# Nanobody mutants at the surface of BolA

The target is the cell division protein BolA from Gammaproteobacteria.

Target sequence: MDTNQVKQLLEADLPDCSFEVKSEHVAGDGGHYEIHAVGECFGELSRVKAQQLVMRCIAKQIASNEIHAVHIRTYTQQQWNSYQGNQS

Starting nanobody, numbered sequentially: QVQLVESGGGLVQPGGSLRLSCAASGFTFSDYSMNWYRQVPGQGLEWVTSIDPDGGIDYADSVKGRFTVSRDNPKSTVSLQMNSLKPEDTGVYYCMAYDEKGDFRMHWGQGTQVTVSS

Folding the sequences together gives this model.
């Protein structure tokens, strides 16, 4: 599935969060994704719970092996701003 | 060549206990996060618990206080002790290994059936 389809699944389950999804395959036909998830809910969660919250959004695709590998990073908005190098 | 084999499922009465086990091979077990998921009829796949390489443990709210996950790295096994079982715990329980520090692949076992019924 393409990155826009993955992003739509994430946004449907977590509408208060923002997502950036990248494929790790050039052709985009693999099951390998990097997901950056931005939302205030992640600031209160352990690393494991934050990852599982994101994985829950795509659990059906994980079970069907449409998604084989996911590199998940989670951020509060403040952490995301720092990651992007917001320098003035 | 990664293999995960679950065992320990069965039929149990409400309030009873079961201990699930997952035997792993084909990877450096101590480097992987180990996870239990369950497929409940009509509800899709549900995360149950995780135990990371550093010993960190988390549970879904529905099982916290009743289920205990543990890992035995020398034996390459993860176990799930399930106490105070309820009919809503019925499902197929899957072991999943997650390469959190490597290629982020997920490897699944074939599952073991747990049925909680009088």
């Amino acid at each position: 599935m393409d990155t826009n389809q993955v992003k739509q699944l994430l946004e449907a389950d977590l509408p208060d969060c923002s997502f950036e999804v990248k494929s790790e395959h050039v052709a985009g036909d693999g099951g390998h994704y990097e997901i950056h998830a931005v939302g205030e809910c992640f600031g209160e969660l352990s690393r494991v719970k934050a990852q599982q919250l994101v994985m829950r959004c795509i659990a059906k695709q994980i079970a069907s092996n449409e998604i084989h590998a996911v590199h998940i990073r989670t951020y509060t908005q403040q952490q995301w701003n720092s990651y992007q190098g917001n320098q003035s | 060549q990664v293999q995960l084999v679950e065992s320990g499922g069965g039929l149990v009465q409400p309030g009873g206990s079961l201990r699930l086990s997952c035997a792993a091979s084909g990877f450096t077990f101590s480097d992987y996060s180990m996870n239990w998921y369950r497929q409940v009829p009509g509800q899709g796949l549900e995360w149950v618990t995780s135990i990371d390489p550093d010993g960190g443990i988390d549970y879904a709210d529905s099982v916290k206080g009743r289920f205990t996950v543990s890992r035995d790295n020398p034996k390459s096994t993860v176990s799930l002790q399930m106490n105070s079982l309820k009919p809503e715990d019925t499902g197929v329980y899957y072991c999943m290994a997650y390469d959190e520090k490597g290629d982020f692949r997920m490897h699944w076992g074939q599952g073991t059936q747990v049925t909680v019924s009088s």

All structures and binding effects described here are computed predictions, not measurements.

## CDR3 and position 58

True or false: F104G in the binder's CDR3 boosts affinity for the target.

Prediction: False; affinity goes down, and the starting design remains the baseline. Glycine keeps the backbone hydrogen bond to target V70 but loses the ring's packing on V70 and H71, while binder R105 lets go of target H32. New hydrogen bonds from the binder backbone to H71 apparently cannot compensate.

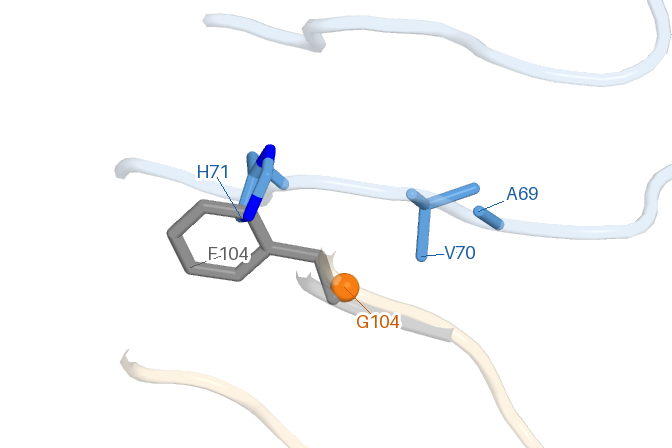
F104G beside target A69, V70 and H71, with the old side chain gray, the new residue orange and the target blue. These views use one predicted model apiece and draw its polar contacts as dashes; the text counts only contacts that most of the models share.

Were the binder to carry Y98W/F104Y/R105K in CDR3, how would it fare?

Prediction: About on par with the baseline, which stays. W98 extends its packing from target M55 to Q51 and V70, and Y104 adds a hydrogen bond to H71. K105, however, loses arginine's hydrogen bond and packing with target H32. Gains and losses may cancel.

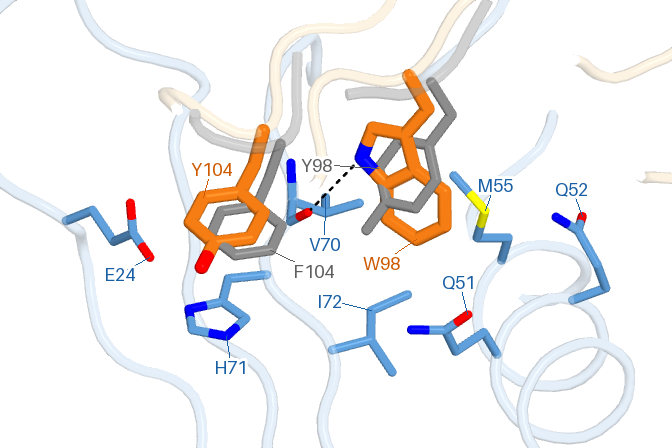
Y98W and F104Y with target Q51, M55, V70 and H71.

Is binding lower or higher after D58H/Y98L/R105E?

Prediction: Far lower, with no reliable bound arrangement. In the baseline, CDR2 residue D58 hydrogen-bonds to target S46, Y98 to the V70 backbone, and R105 to H32. All three donors or acceptors are replaced together, so none can be singled out.

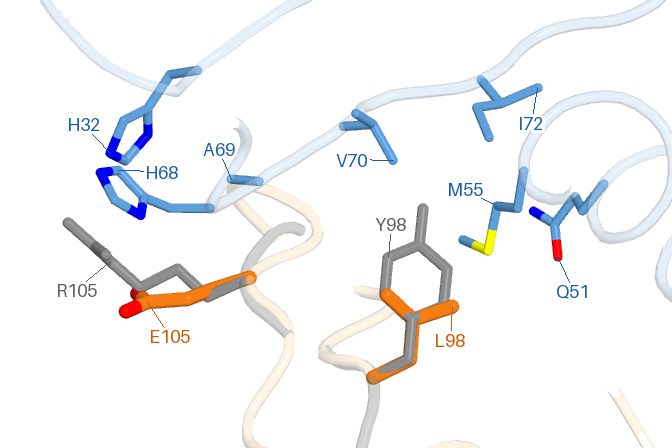
Y98L and R105E, overlaid on the baseline pose, near target H32, M55 and V70.

Does E100Q/D103R/R105K in CDR3 loosen the binder's hold?

Prediction: Yes, greatly, and the docking becomes uncertain. Neutral glutamine cannot reproduce E100's salt bridge with target R47, and D103R reverses a charge at the fringe near target A69. A more positive loop may suit this surface poorly, though the changes are not separated.

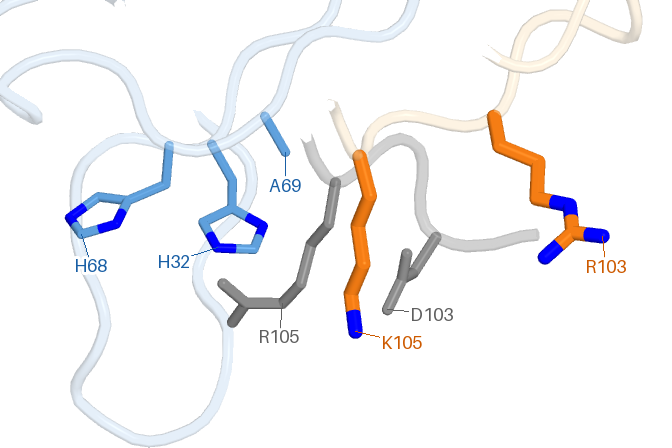
D103R and R105K near target H32, H68 and A69.

How does D58Y/E100Y/R105Q alter the interaction?

Prediction: It is greatly diminished, with no dependable model of the complex. The mutant removes acids beside target K49 and R47, along with the arginine on H32. Lost charge complementarity is a plausible cause, but so is added bulk.

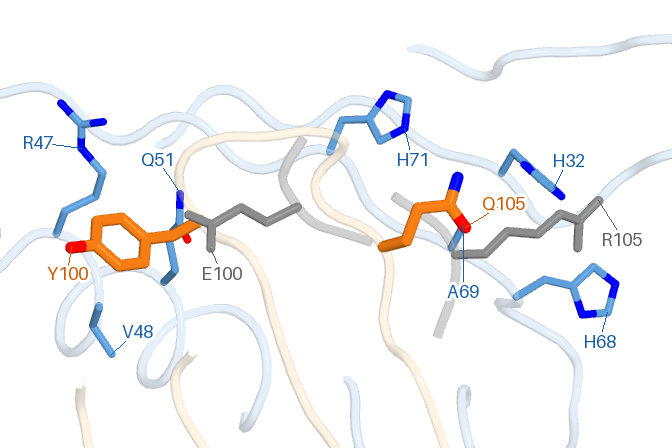
E100Y and R105Q near target H32, R47 and V48.

True or false: M106V in CDR3 raises affinity.

Prediction: False; affinity stays about level, and the baseline is unchanged. Valine gives up packing on target H68 and V70 but keeps I62 and the backbone hydrogen bond with H68. Binder framework residue W108 gains contact with target A63, perhaps offsetting the loss.

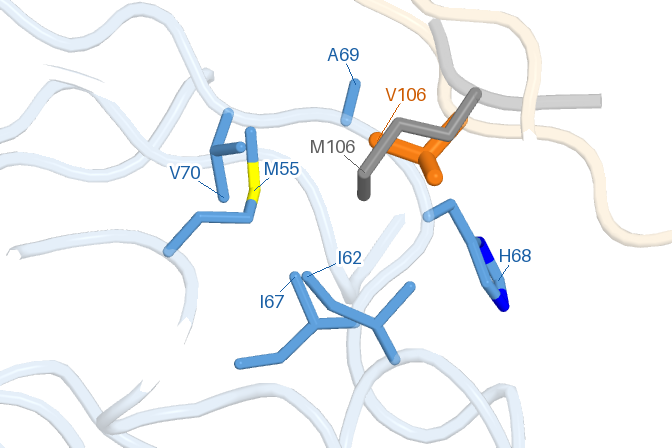
M106V among target I62, H68 and V70.

How would a mutant carrying F104L fare against the baseline?

Prediction: Far worse, without a trustworthy pose. Leucine is hydrophobic but lacks the flat ring that lies against target V70 and H71, suggesting that shape matters here. The contacts do not explain why it fares worse than glycine.

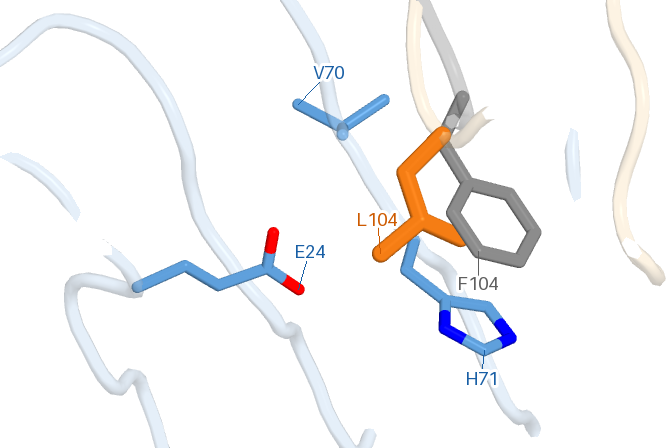
F104L near target E24, V70 and H71.

## CDR2 and the CDR3 aromatics

Is binding lower or higher with Y59G/F104Y/R105K?

Prediction: Higher, and this mutant becomes the baseline. In CDR2, Y59 only grazes target K49, whereas G59 hydrogen-bonds to it through the backbone. Y104 preserves phenylalanine's contacts, and K105 largely releases target H32. The two CDR3 changes gave no gain alongside Y98W, which hints at a role for G59, but it is never tested alone.

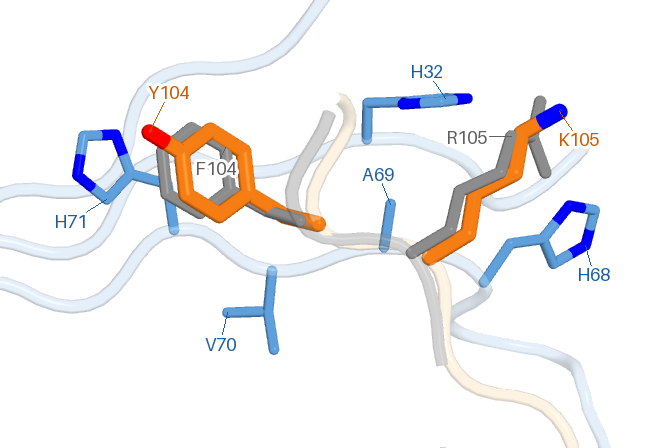
F104Y and R105K with target H32, A69, V70 and H71.

Does S50L in CDR2 weaken the binder's grip?

Prediction: Yes, sharply. Serine sits just within reach of target V48 and Q52. Leucine packs on Q52, but binder framework residue W47 loses its packing on target K49. The larger side chain probably crowds this helix, so an extra contact need not help.

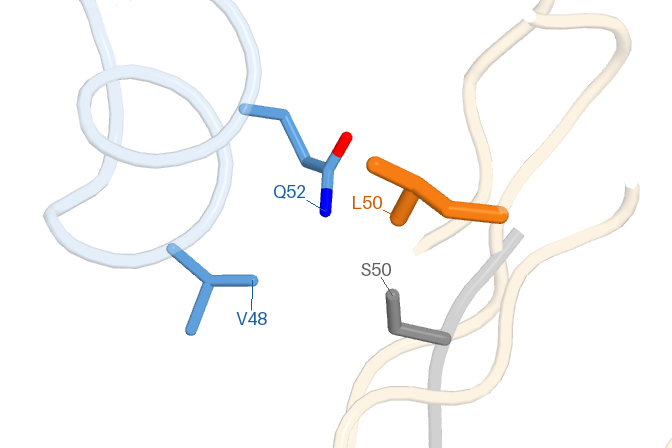
S50L facing target V48 and Q52.

What does Y98N do to the interaction?

Prediction: It is much diminished, and no convincing pose emerges. Tyrosine both packs on target M55 and hydrogen-bonds to the V70 backbone. Asparagine is polar but probably too short to link that helix and strand.

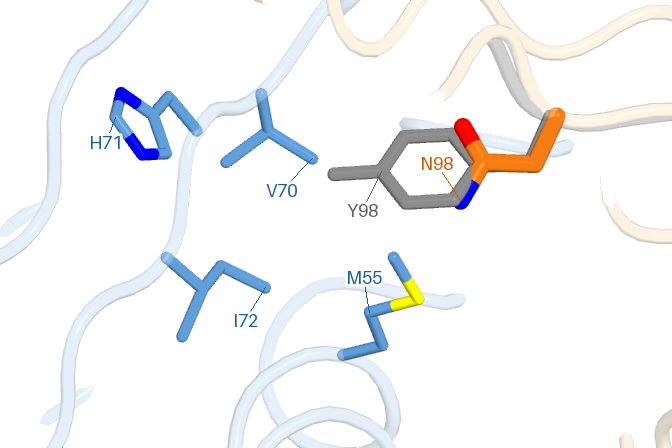
Y98N, overlaid on the baseline pose, near target M55 and V70.

True or false: D52K in CDR2 improves affinity.

Prediction: False; affinity falls steeply, and the binder's placement is uncertain. Aspartate only brushes target R47, but lysine would bring a long, positive side chain toward that arginine. Repulsion is a likely explanation.

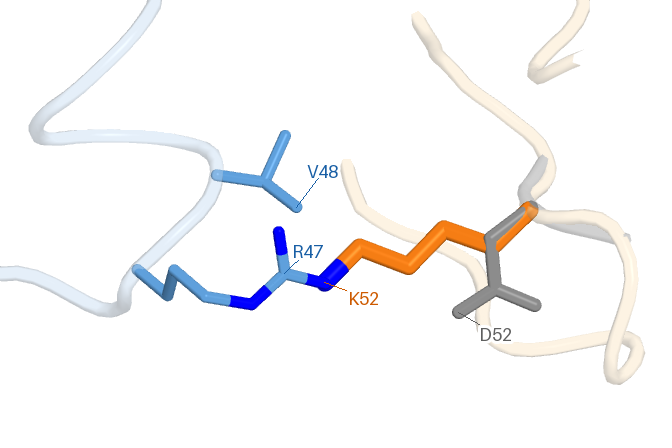
D52K, overlaid on the baseline pose, near target R47 and V48.

Were the binder to carry S50D, how would it compare?

Prediction: Far worse than the baseline, with no settled binding mode. Aspartate would put a charge beside hydrophobic target V48 and neutral Q52, where shedding water may be costly. Together with S50L, this suggests a site suited to something small and uncharged.

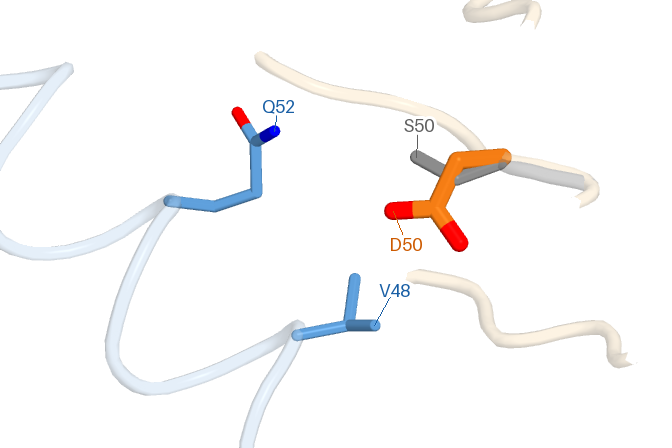
S50D, overlaid on the baseline pose, near target V48 and Q52.

Is binding lower or higher after M106W?

Prediction: Higher, so this mutant is the new baseline. Tryptophan keeps methionine's packing on target I62, H68, A69 and V70 and adds I67. The backbone hydrogen bond with H68 gives way to one from the side chain to the I62 backbone. The broad ring seems to cover this largely hydrophobic patch more fully.

Distant contacts shift too. Binder N35 gains a hydrogen bond to target Q52, D52 replaces W47 against target V48, and D61 takes over from D58 in a salt bridge with target K49.

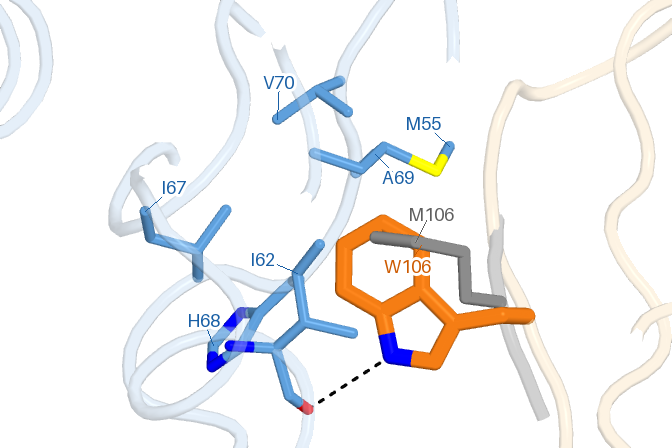
M106W among target I62, I67, H68, A69 and V70.

## Along the target's strand and helix

Does Y104R reduce how well the binder holds on?

Prediction: Yes, severely, leaving no credible pose. A flexible, charged side chain replaces the ring resting on target V70 and H71. As with glycine and leucine, the loss points to an aromatic preference.

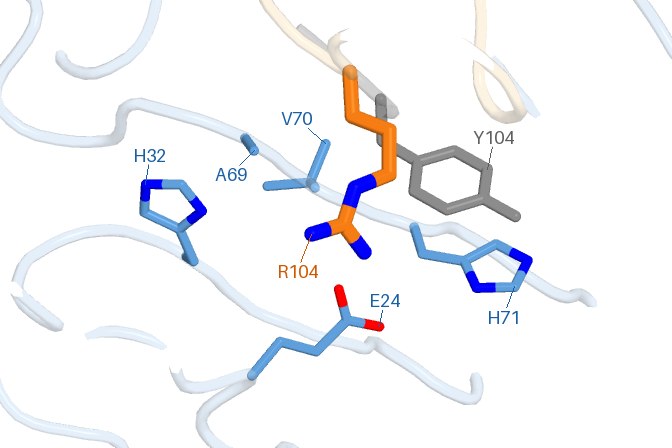
Y104R, overlaid on the baseline pose, near target E24, V70 and H71.

How does D58S change the interaction?

Prediction: It is strongly diminished. Aspartate hydrogen-bonds to target S46 and packs on V48 and K49, while serine scarcely reaches K49. Binder W106 also loses its hydrogen bond to target I62, suggesting that D58 helps position the whole nanobody.

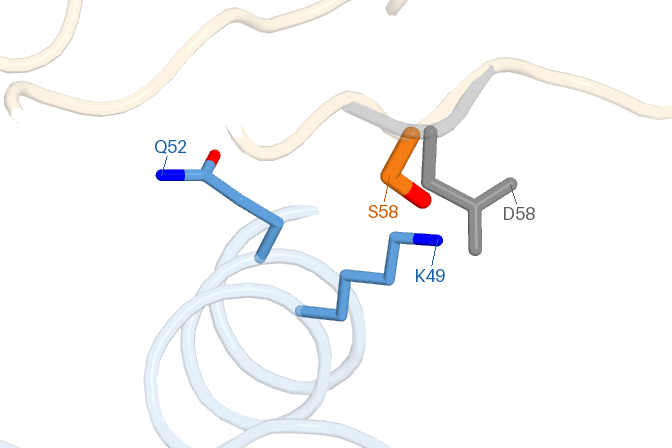
D58S near target K49 and Q52, with the baseline binder overlaid on the mutant's pose.

True or false: D103P strengthens binding.

Prediction: False; affinity goes down. Either residue makes only glancing contact with target A69, but binder Y98 loses its packing on target Q51. Proline may act indirectly by constraining the CDR3 backbone.

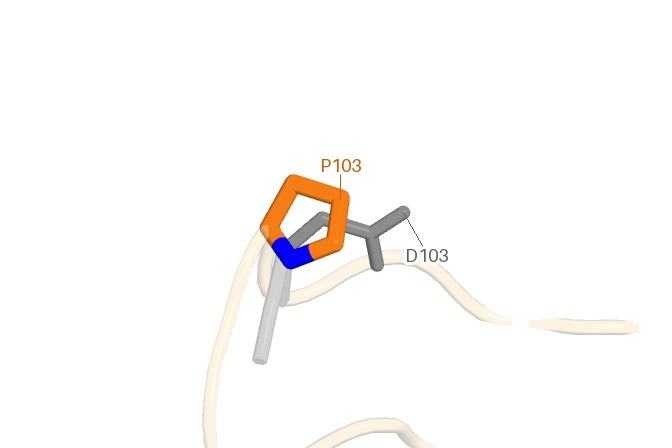
D103P, with no target residue close enough to be drawn.

How would the binder fare with G56S/Y98N/W106L?

Prediction: Far worse than the baseline, with no reliable complex. Serine adds a side chain in CDR2 near target V48, and leucine cannot donate tryptophan's hydrogen bond to target I62. Y98N was already very damaging alone, so the other two changes cannot be judged.

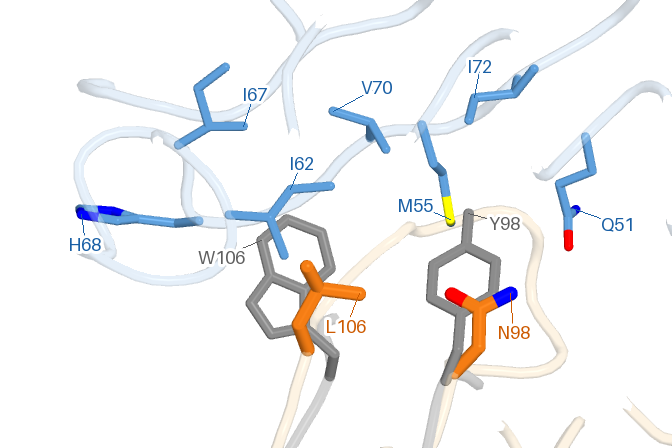
Y98N and W106L, overlaid on the baseline pose, near target M55, I62 and V70.

## What BolA wants from a binder

The best design carries Y59G/F104Y/R105K/M106W. It is predicted to bind far better than the starting nanobody, with a confidently modelled interface.

Final sequence: QVQLVESGGGLVQPGGSLRLSCAASGFTFSDYSMNWYRQVPGQGLEWVTSIDPDGGIDGADSVKGRFTVSRDNPKSTVSLQMNSLKPEDTGVYYCMAYDEKGDYKWHWGQGTQVTVSS

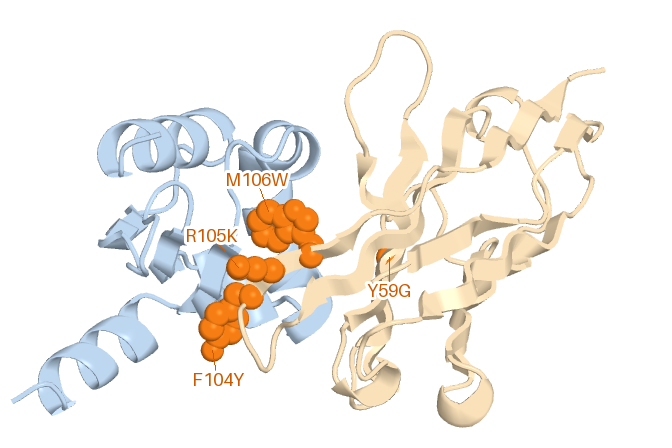
The final complex, with the target pale blue, the binder pale orange and side chains that differ from the start as orange spheres.

The predictions favor three aromatics in CDR3. Position 98 needs a ring that reaches target M55 and hydrogen-bonds to the V70 backbone, as tyrosine does. Position 104 suits phenylalanine or tyrosine against target V70 and H71. At 106, valine matches methionine, but tryptophan does best on the patch formed by target I62 and I67 to V70.

Facing target S46 to Q52, the predictions favor aspartates at binder positions 52 and 58 and a small, neutral serine at 50. Binder N35 and Y37 hydrogen-bond to target Q52, and D61 pairs with K49, though these are untested. G59 and K105 are supported only as part of a combination.

The models argue against non-aromatic residues at 104, asparagine at 98, bulk or negative charge at 50, lysine at 52, serine at 58 and proline at 103.